A phenylalanine on a β-strand is the landmark of this site on a DUF5640 domain-containing protein from Sphingobacterium cellulitidis. Leucines and tyrosines surround it, and acidic side chains lie nearby. The binder is a nanobody, numbered sequentially along its chain, as is the target. All structures and outcomes here come from modelling, so they are plausible predictions that no experiment has checked.

Target sequence: MLAIEKRVKLLTKKLVIATIAVLSFTSCSEEEPIVKSEYIVGRWVLADGKSVPALNLHENNTYEFEISSNADKNVKGNYTYSKYVLTLKNLFDIVYVVTFKNDNEIVLDEISNTAAPDVLHLVRD

Starting nanobody: QVQLVESGGGLVQAEGSLRLSCLVSGDLFSSGTIGWYRQAPGKQREFVARITRGGTIEYADSVRGRFTISKDNSKKTLYLQMGSLQPEDTAVYYCRLFVFIVYWGQGTQVTVSS

Computed backbone of the complex, before any changes:
Amino acid sequence: MLAIEKRVKLLTKKLVIATIAVLSFTSCSEEEPIVKSEYIVGRWVLADGKSVPALNLHENNTYEFEISSNADKNVKGNYTYSKYVLTLKNLFDIVYVVTFKNDNEIVLDEISNTAAPDVLHLVRD
Amino acid sequence: QVQLVESGGGLVQAEGSLRLSCLVSGDLFSSGTIGWYRQAPGKQREFVARITRGGTIEYADSVRGRFTISKDNSKKTLYLQMGSLQPEDTAVYYCRLFVFIVYWGQGTQVTVSS
């Protein structure tokens, strides 16, 4: 309980999300792709060495949750992501604050369950 | 689909005991945080106990020392052994499984009479 409160307080102090390292070195490029940093899109797995379960976040703001190797059982839905707040829409919405450890490792701190917030450590696969 | 089915609720006298079970269908039982919540009439749903994905066990202060959470991975079943029950423990008890999204059971009623 105290550790959860300490983590939430640490996250609120870090919600100043101004440290996005987006580099653009072109002074007048109108067609160059922007190099993205702290990019949420991708296939994310738990930091336990297993390939499932997995959370796929797509560019079109849909997600696909792989429960097992059987893709017919995947759960699909919509997500929103803005200013490090990730919402997975389902029967019960789940809201996370996202912390990037690096481009390939994130921490999701659950904020939608105020009674007992939980944390997920994910790596890009 | 993942489904959670609670059982073991009922009517019990104060100072009595009950054991709740939550059977989880599907492959996610060992992959997430699983726990018990409860909701008394007219109150918000509150945390009771959980086993985190890393195996850490956590209890609400109001049940610590009286309730024991455990699980059996081979049976995909979560348990809550409730002892020294008081009328204040009267509630619908819900099983919750959390991986990336949340799954809830339908609940089982526990009623503690004085």

That landmark is the target's Phe65. The nanobody lays CDR3 residues 98 to 102 across it and the neighbouring strands, while CDR1, CDR2 and the framework meet the surrounding loops. Every swap is in the nanobody, and each mutant is built on and compared with the running best, initially the starting design.

## Mutant 1: R50Q and R96S

Together, R50Q and R96S are predicted to impair binding severely. In CDR2, Arg50 hydrogen-bonds to the target backbone at Ala116 and Pro117, whereas glutamine reaches only Ala116. In CDR3, Arg96 forms a salt bridge with the target's Glu110 and lies against its Asn113, and serine keeps neither contact. Both swaps remove positive charge from an acidic area, so either could be responsible.

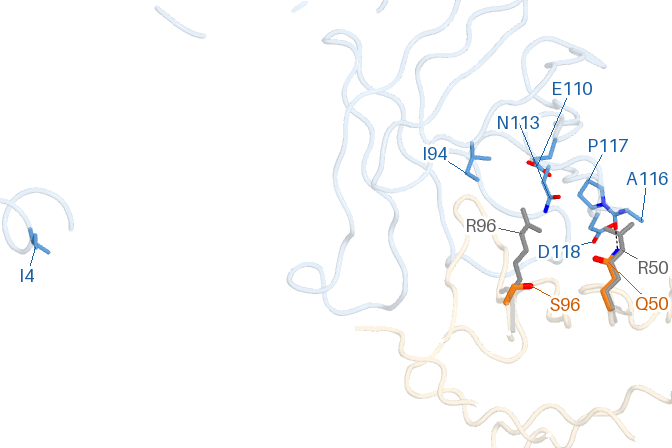
R50Q and R96S near the target's Glu110, Asn113, Ala116 and Pro117, with old side chains gray, new ones orange and target residues blue. Only one of the repeated predictions is pictured each time, with dashes for its possible hydrogen bonds; the text counts only contacts that most of the models share.

## Mutant 2: T33V and I101T

With T33V and I101T, predicted binding is essentially unchanged. Valine in CDR1 cannot make the hydrogen bond from Thr33 to the target's Asp118, though the nanobody's Arg50 gains a salt bridge there that may compensate. Ile101 in CDR3 rests on the target's Tyr63, Phe65 and Leu88, and threonine, similarly branched, gives up only Phe65. Neither swap is kept.

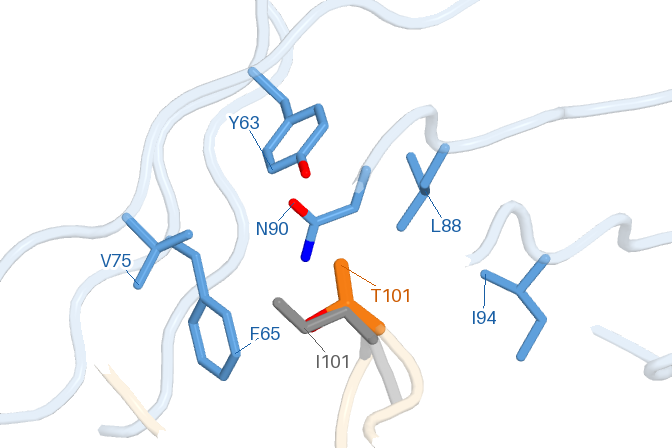
I101T beside the target's Tyr63, Phe65 and Leu88.

## Mutant 3: L28P and R96G

The mutant carrying L28P and R96G is expected to be a much weaker binder. Leu28 in CDR1 normally covers the target's Pro53, Phe65 and Ile67, and glycine has no side chain to replace the salt bridge of Arg96. The model cannot place this nanobody reliably, so its new contacts are unknown.

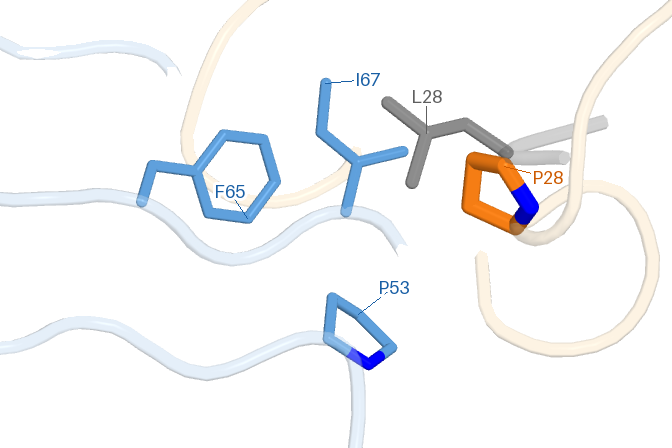
L28P with the target's Pro53, Phe65 and Ile67.

## Mutant 4: R96Q and I101M

Combining R96Q with I101M is predicted to impair binding greatly. Methionine touches the same target residues as Ile101, but neutral Gln96 finds no lasting partner, and the nanobody's Val102 and Trp104 come away from the target's Phe92. The lost salt bridge to Glu110 is the likelier cause, although the swaps are not separated.

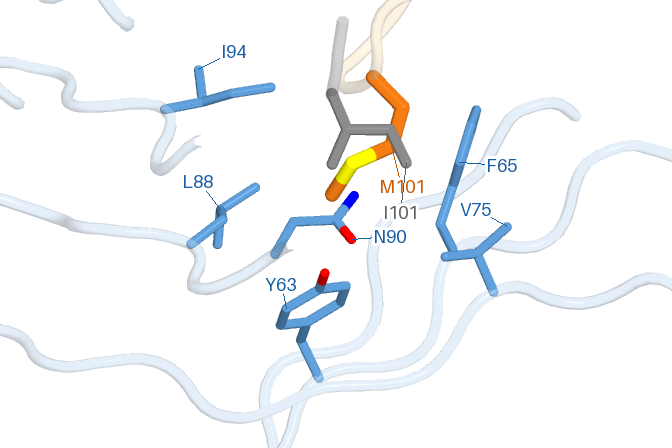
I101M among the target's Tyr63, Phe65 and Leu88.

## Mutant 5: T33L, R50K and R53K

T33L, R50K and R53K leave expected binding about where it was. Leu33 leans on the target's Asp118 without a hydrogen bond. Lys50 keeps the backbone bond to Ala116, loses the one to Pro117 and pairs with Asp118, as Arg96 now does. In CDR2, replacing Arg53 trades contact with the target's Leu46 for a salt bridge to Asp48. Gains and losses appear to cancel, and the starting design stays.

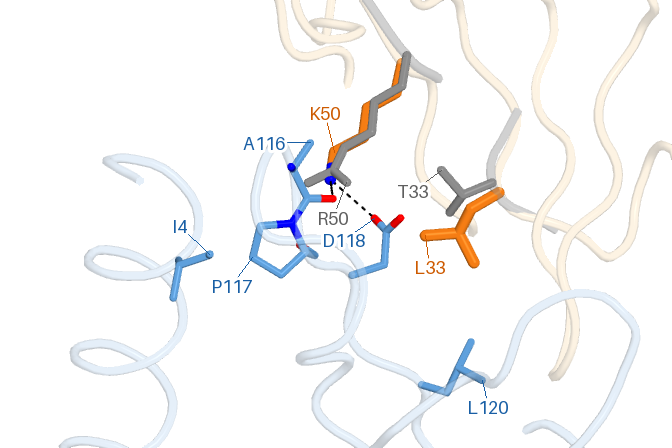
R50K and T33L near the target's Ala116, Pro117 and Asp118.

## Mutant 6: T33D and F100Y

A far weaker binder is expected from T33D with F100Y. No dependable pose emerges, but the old contacts suggest two problems. Asp33 would put a negative charge next to the target's Asp118. Tyr100 would push a hydroxyl into the nonpolar pocket where Phe100 meets target residues including Leu55, Phe65, Leu120 and Leu122.

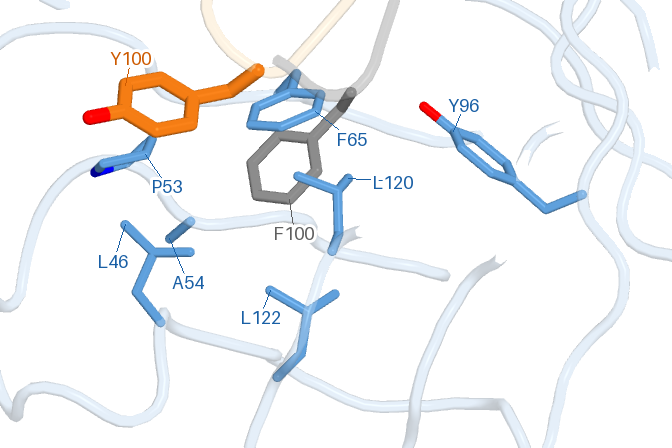
F100Y amid the target's Leu46, Phe65, Leu120 and Leu122.

## Mutant 7: S31F, V99G and I101Y

The trio S31F, V99G and I101Y is predicted to impair binding sharply. Phe31 in CDR1 touches the target's Pro53, just as serine does. Val99 sits on Pro53 and Phe65, whereas glycine only grazes Phe65. Tyr101 leaves the isoleucine's site for the target's Val75, Asn90 and Ile94, hydrogen-bonding to the backbone of Leu91 and Phe92. Those bonds seem a poor return for uncovering Phe65.

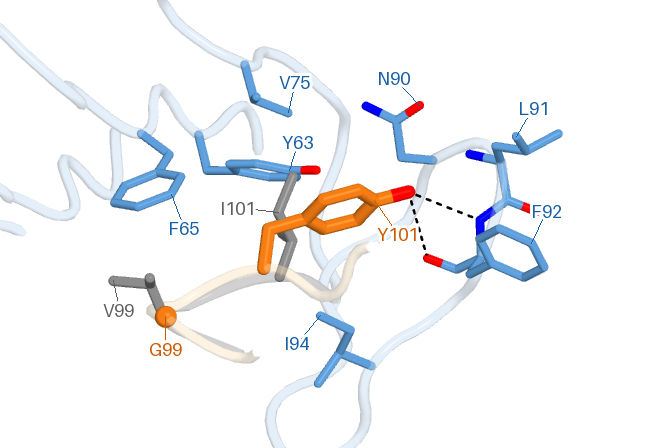
I101Y and V99G with the target's Phe65, Val75, Asn90, Leu91, Phe92 and Ile94.

## Mutant 8: R50G

On its own, R50G is predicted to impair binding. Glycine loses the arginine's hydrogen bonds to the target backbone at Ala116 and Pro117, and a new contact between the nanobody's Ile101 and the target's Val75 does not make up for it. Given the earlier lysine, this position probably needs a long donor that can reach the loop.

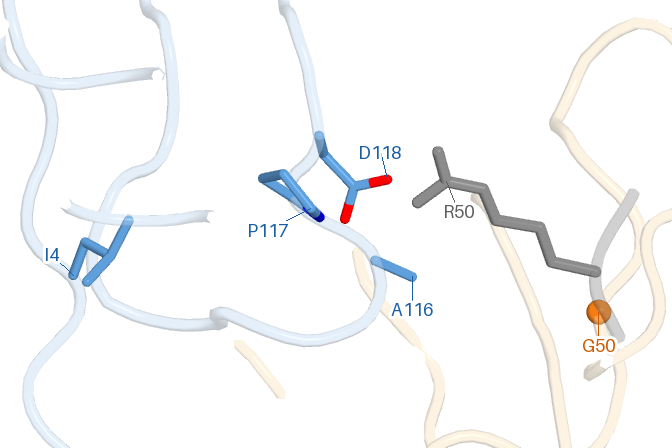
R50G opposite the target's Ala116, Pro117 and Asp118.

## Mutant 9: S31N and R53K

No real change in binding is predicted for S31N with R53K. Asn31 only brushes the target's Pro53 and Ile67. Lys53 keeps the contact with Leu46 and adds a salt bridge to Asp48, but it also approaches the target's own Lys50, where repulsion may offset the gain. The pair is not carried forward.

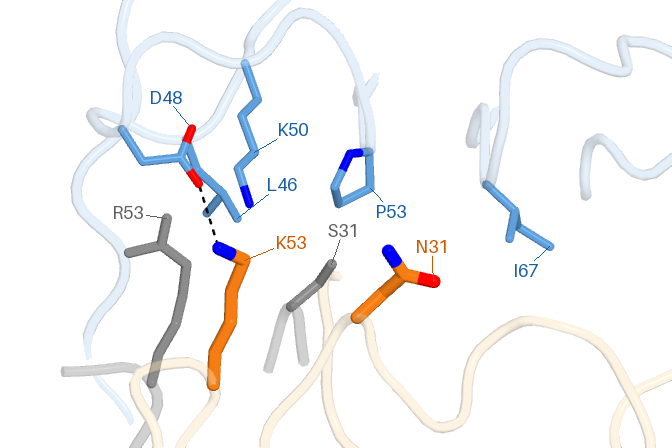
R53K and S31N near the target's Leu46, Asp48, Lys50, Pro53 and Ile67.

## Mutant 10: R53V and R96I

R53V plus R96I is expected to make a much weaker binder. The arginines had met the target's Leu46 and Glu110 respectively, and without them the model settles on no trustworthy complex. Every mutant lacking Arg96 has fared very poorly, which points to its charge, though another swap accompanies it each time.

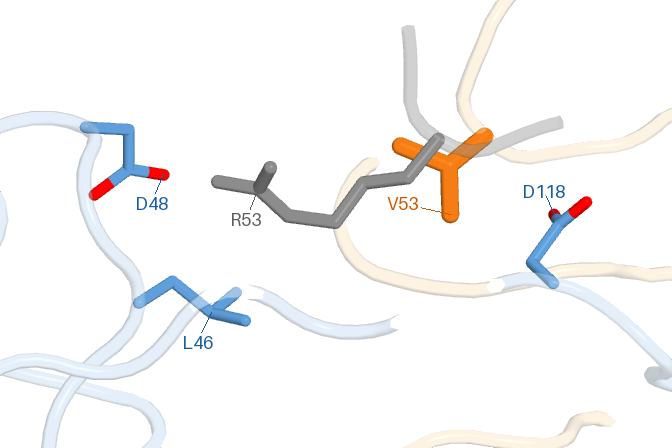
R53V beside the target's Leu46, Asp48 and Asp118.

## Mutant 11: I101S

The single swap I101S is predicted to impair binding heavily. Serine still touches the target's Phe65 but loses Tyr63 and Leu88. Threonine retained those two and was tolerated in mutant 2, so its extra methyl group may supply the minimum nonpolar bulk this spot needs.

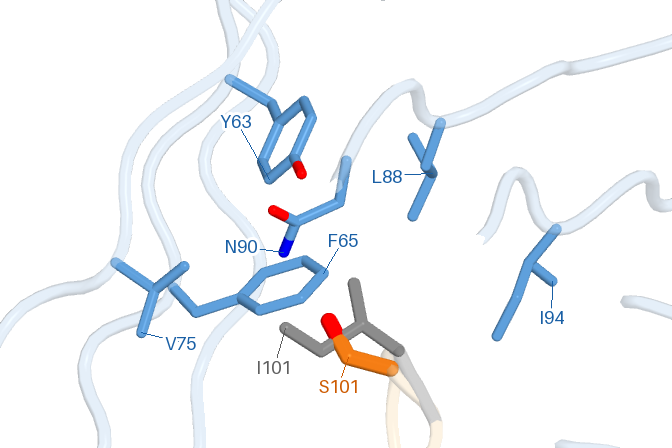
I101S facing the target's Tyr63, Phe65 and Leu88.

## Mutant 12: V99I and F100I

This mutant, with V99I and F100I, is expected to bind about as well as the running best. Ile99 keeps the valine's contacts with the target's Pro53 and Phe65. Ile100 covers less than phenylalanine but retains Leu55, Phe65, Leu120 and the backbone hydrogen bond to the target's Tyr96. An aromatic ring therefore seems dispensable if the side chain stays hydrophobic. The starting design remains in place.

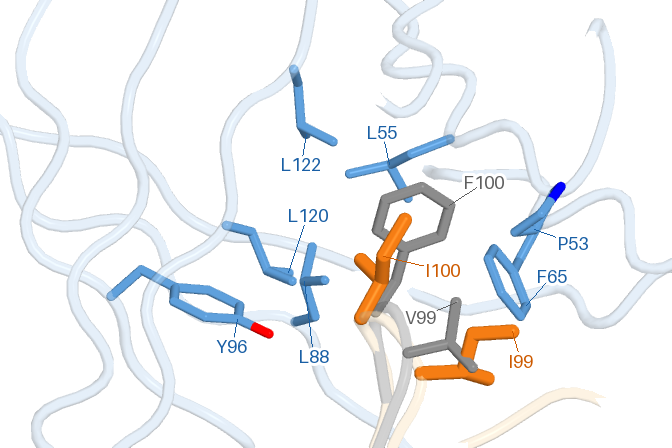
F100I and V99I with the target's Pro53, Leu55, Phe65, Tyr96 and Leu120.

## Mutant 13: T33S and G54T

T33S with G54T is predicted to improve binding. Ser33 preserves the hydrogen bond to the target's Asp118 while pressing on it less than threonine did. Position 54 in CDR2 makes no persistent target contact before or after. The contacts do not explain the gain or assign it to either swap, and both enter the running best.

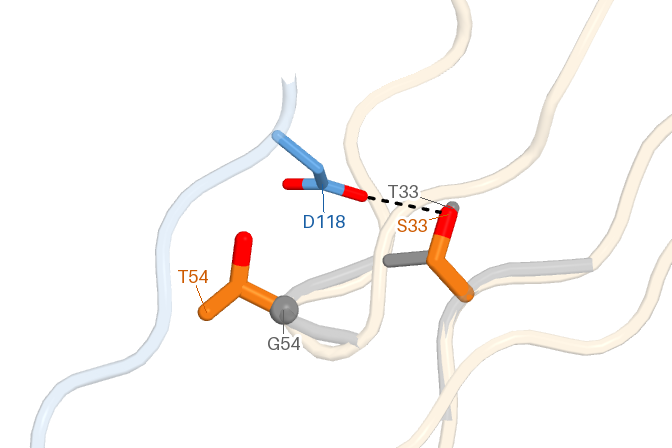
T33S and G54T shown with the target's Asp118.

## Mutant 14: S33L and V99I

Adding S33L and V99I gives what is expected to be a weaker binder. Leu33 replaces the hydrogen bond to the target's Asp118 with nonpolar contact. Ile99 reaches the target's Leu46, but the nanobody's Phe100 lets go of it. Both residues were tolerated in earlier combinations, so the cost may lie in giving up serine.

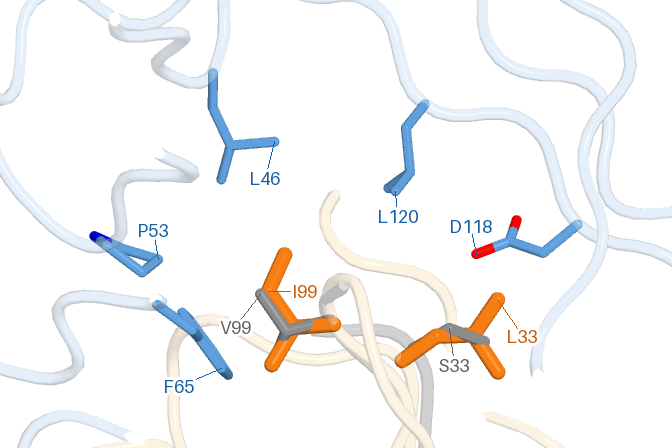
V99I and S33L near the target's Leu46, Pro53, Phe65 and Asp118.

## Mutant 15: S31F and I101V

Binding is predicted to be impaired by S31F with I101V. Phe31 again gains no partner beyond the target's Pro53. Val101 touches Tyr63, Phe65 and Leu88, where isoleucine in this running best steadily touches only Phe65, but the neighbouring Val102 loses the target's Ile94. These shifts offer no clear explanation.

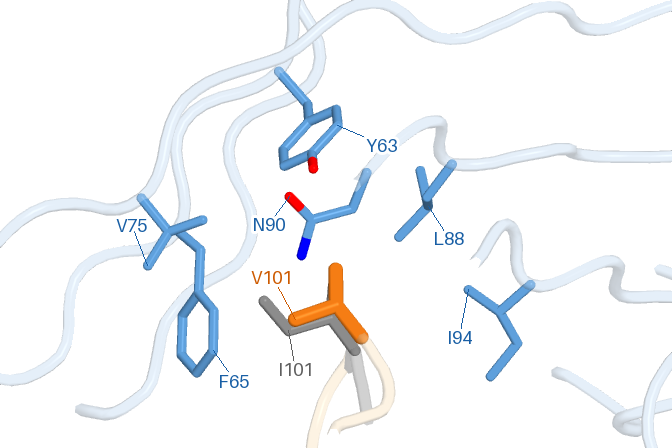
I101V against the target's Tyr63, Phe65 and Leu88.

## Mutant 16: V99L

V99L alone is expected to yield a stronger binder. Leucine holds the target's Pro53 and Phe65 and extends to Leu46 and Leu120, taking over contacts from the nanobody's Phe98 and Phe100. Branching farther from the backbone than valine or isoleucine, it probably fits this hydrophobic patch better. The swap joins the running best.

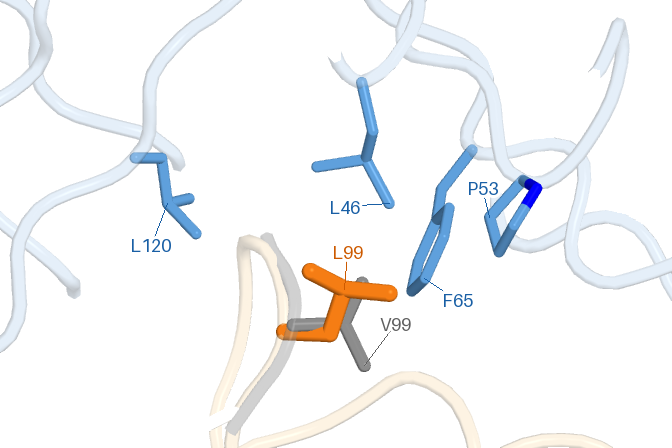
V99L among the target's Leu46, Pro53, Phe65 and Leu120.

## Mutant 17: T54D, E58N and F98P

Made together, T54D, E58N and F98P are predicted to improve binding. CDR2 positions 54 and 58 stay clear of the target throughout. Phe98 lies against the target's Ile94, Tyr96, Glu110 and Asp118, while proline keeps only Asp118. Elsewhere, the nanobody's Val2, Phe47 and Arg53 gain contact with the target's Ile67, Ala115 and Asp48, respectively. Proline may stiffen CDR3 in a useful shape, but no swap can be credited individually. All three are kept.

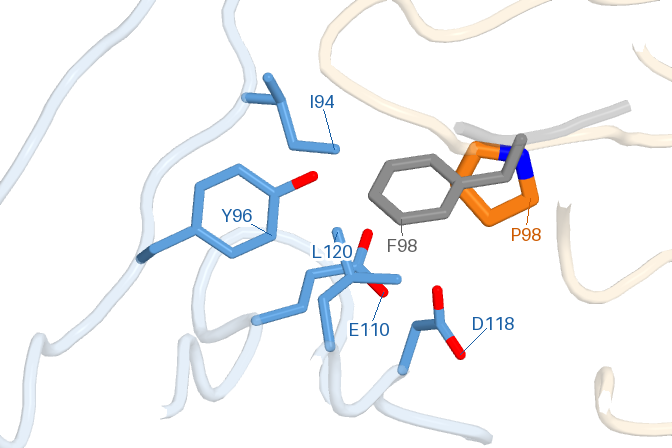
F98P with the target's Ile94, Tyr96, Glu110 and Asp118.

## What the target wants

Mutant 17 is the best design overall and is expected to be a much stronger binder than the start, from which it differs by T33S, G54D, E58N, F98P and V99L.

Final nanobody: QVQLVESGGGLVQAEGSLRLSCLVSGDLFSSGSIGWYRQAPGKQREFVARITRDGTINYADSVRGRFTISKDNSKKTLYLQMGSLQPEDTAVYYCRLPLFIVYWGQGTQVTVSS

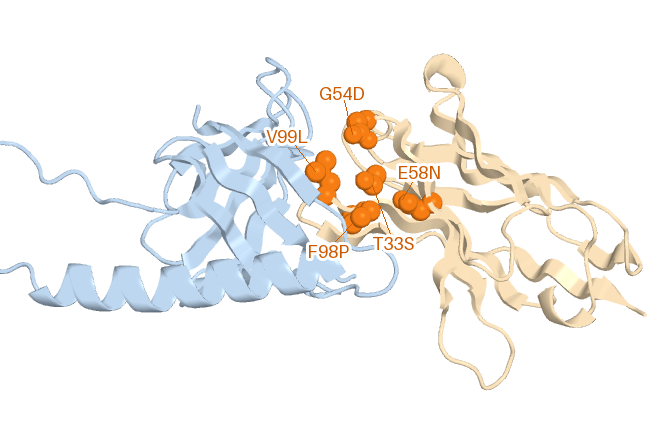
The final complex, with the target pale blue, the nanobody pale orange and side chains that differ from the start as orange spheres.

The predictions favor a hydrophobic CDR3 over the target's Phe65. Nanobody position 99 does best with leucine, position 100 suits phenylalanine or isoleucine near the target's Leu55 and Leu120, and position 101 needs roughly isoleucine's bulk beside Tyr63. A large side chain at position 98 appears unnecessary.

Around that core, the predictions favor Arg96 paired with the target's Glu110, arginine or lysine at position 50 reaching the Ala116 backbone, and a small hydroxyl at position 33 for Asp118. Arginine or lysine at position 53 can pair with the target's Asp48.

The clearest things to avoid are serine at 101, glycine at 50 and loss of the charge at 96. On evidence from combined swaps alone, the predictions also disfavor proline at 28, phenylalanine at 31, aspartate at 33, glycine at 99 and tyrosine at 100 or 101.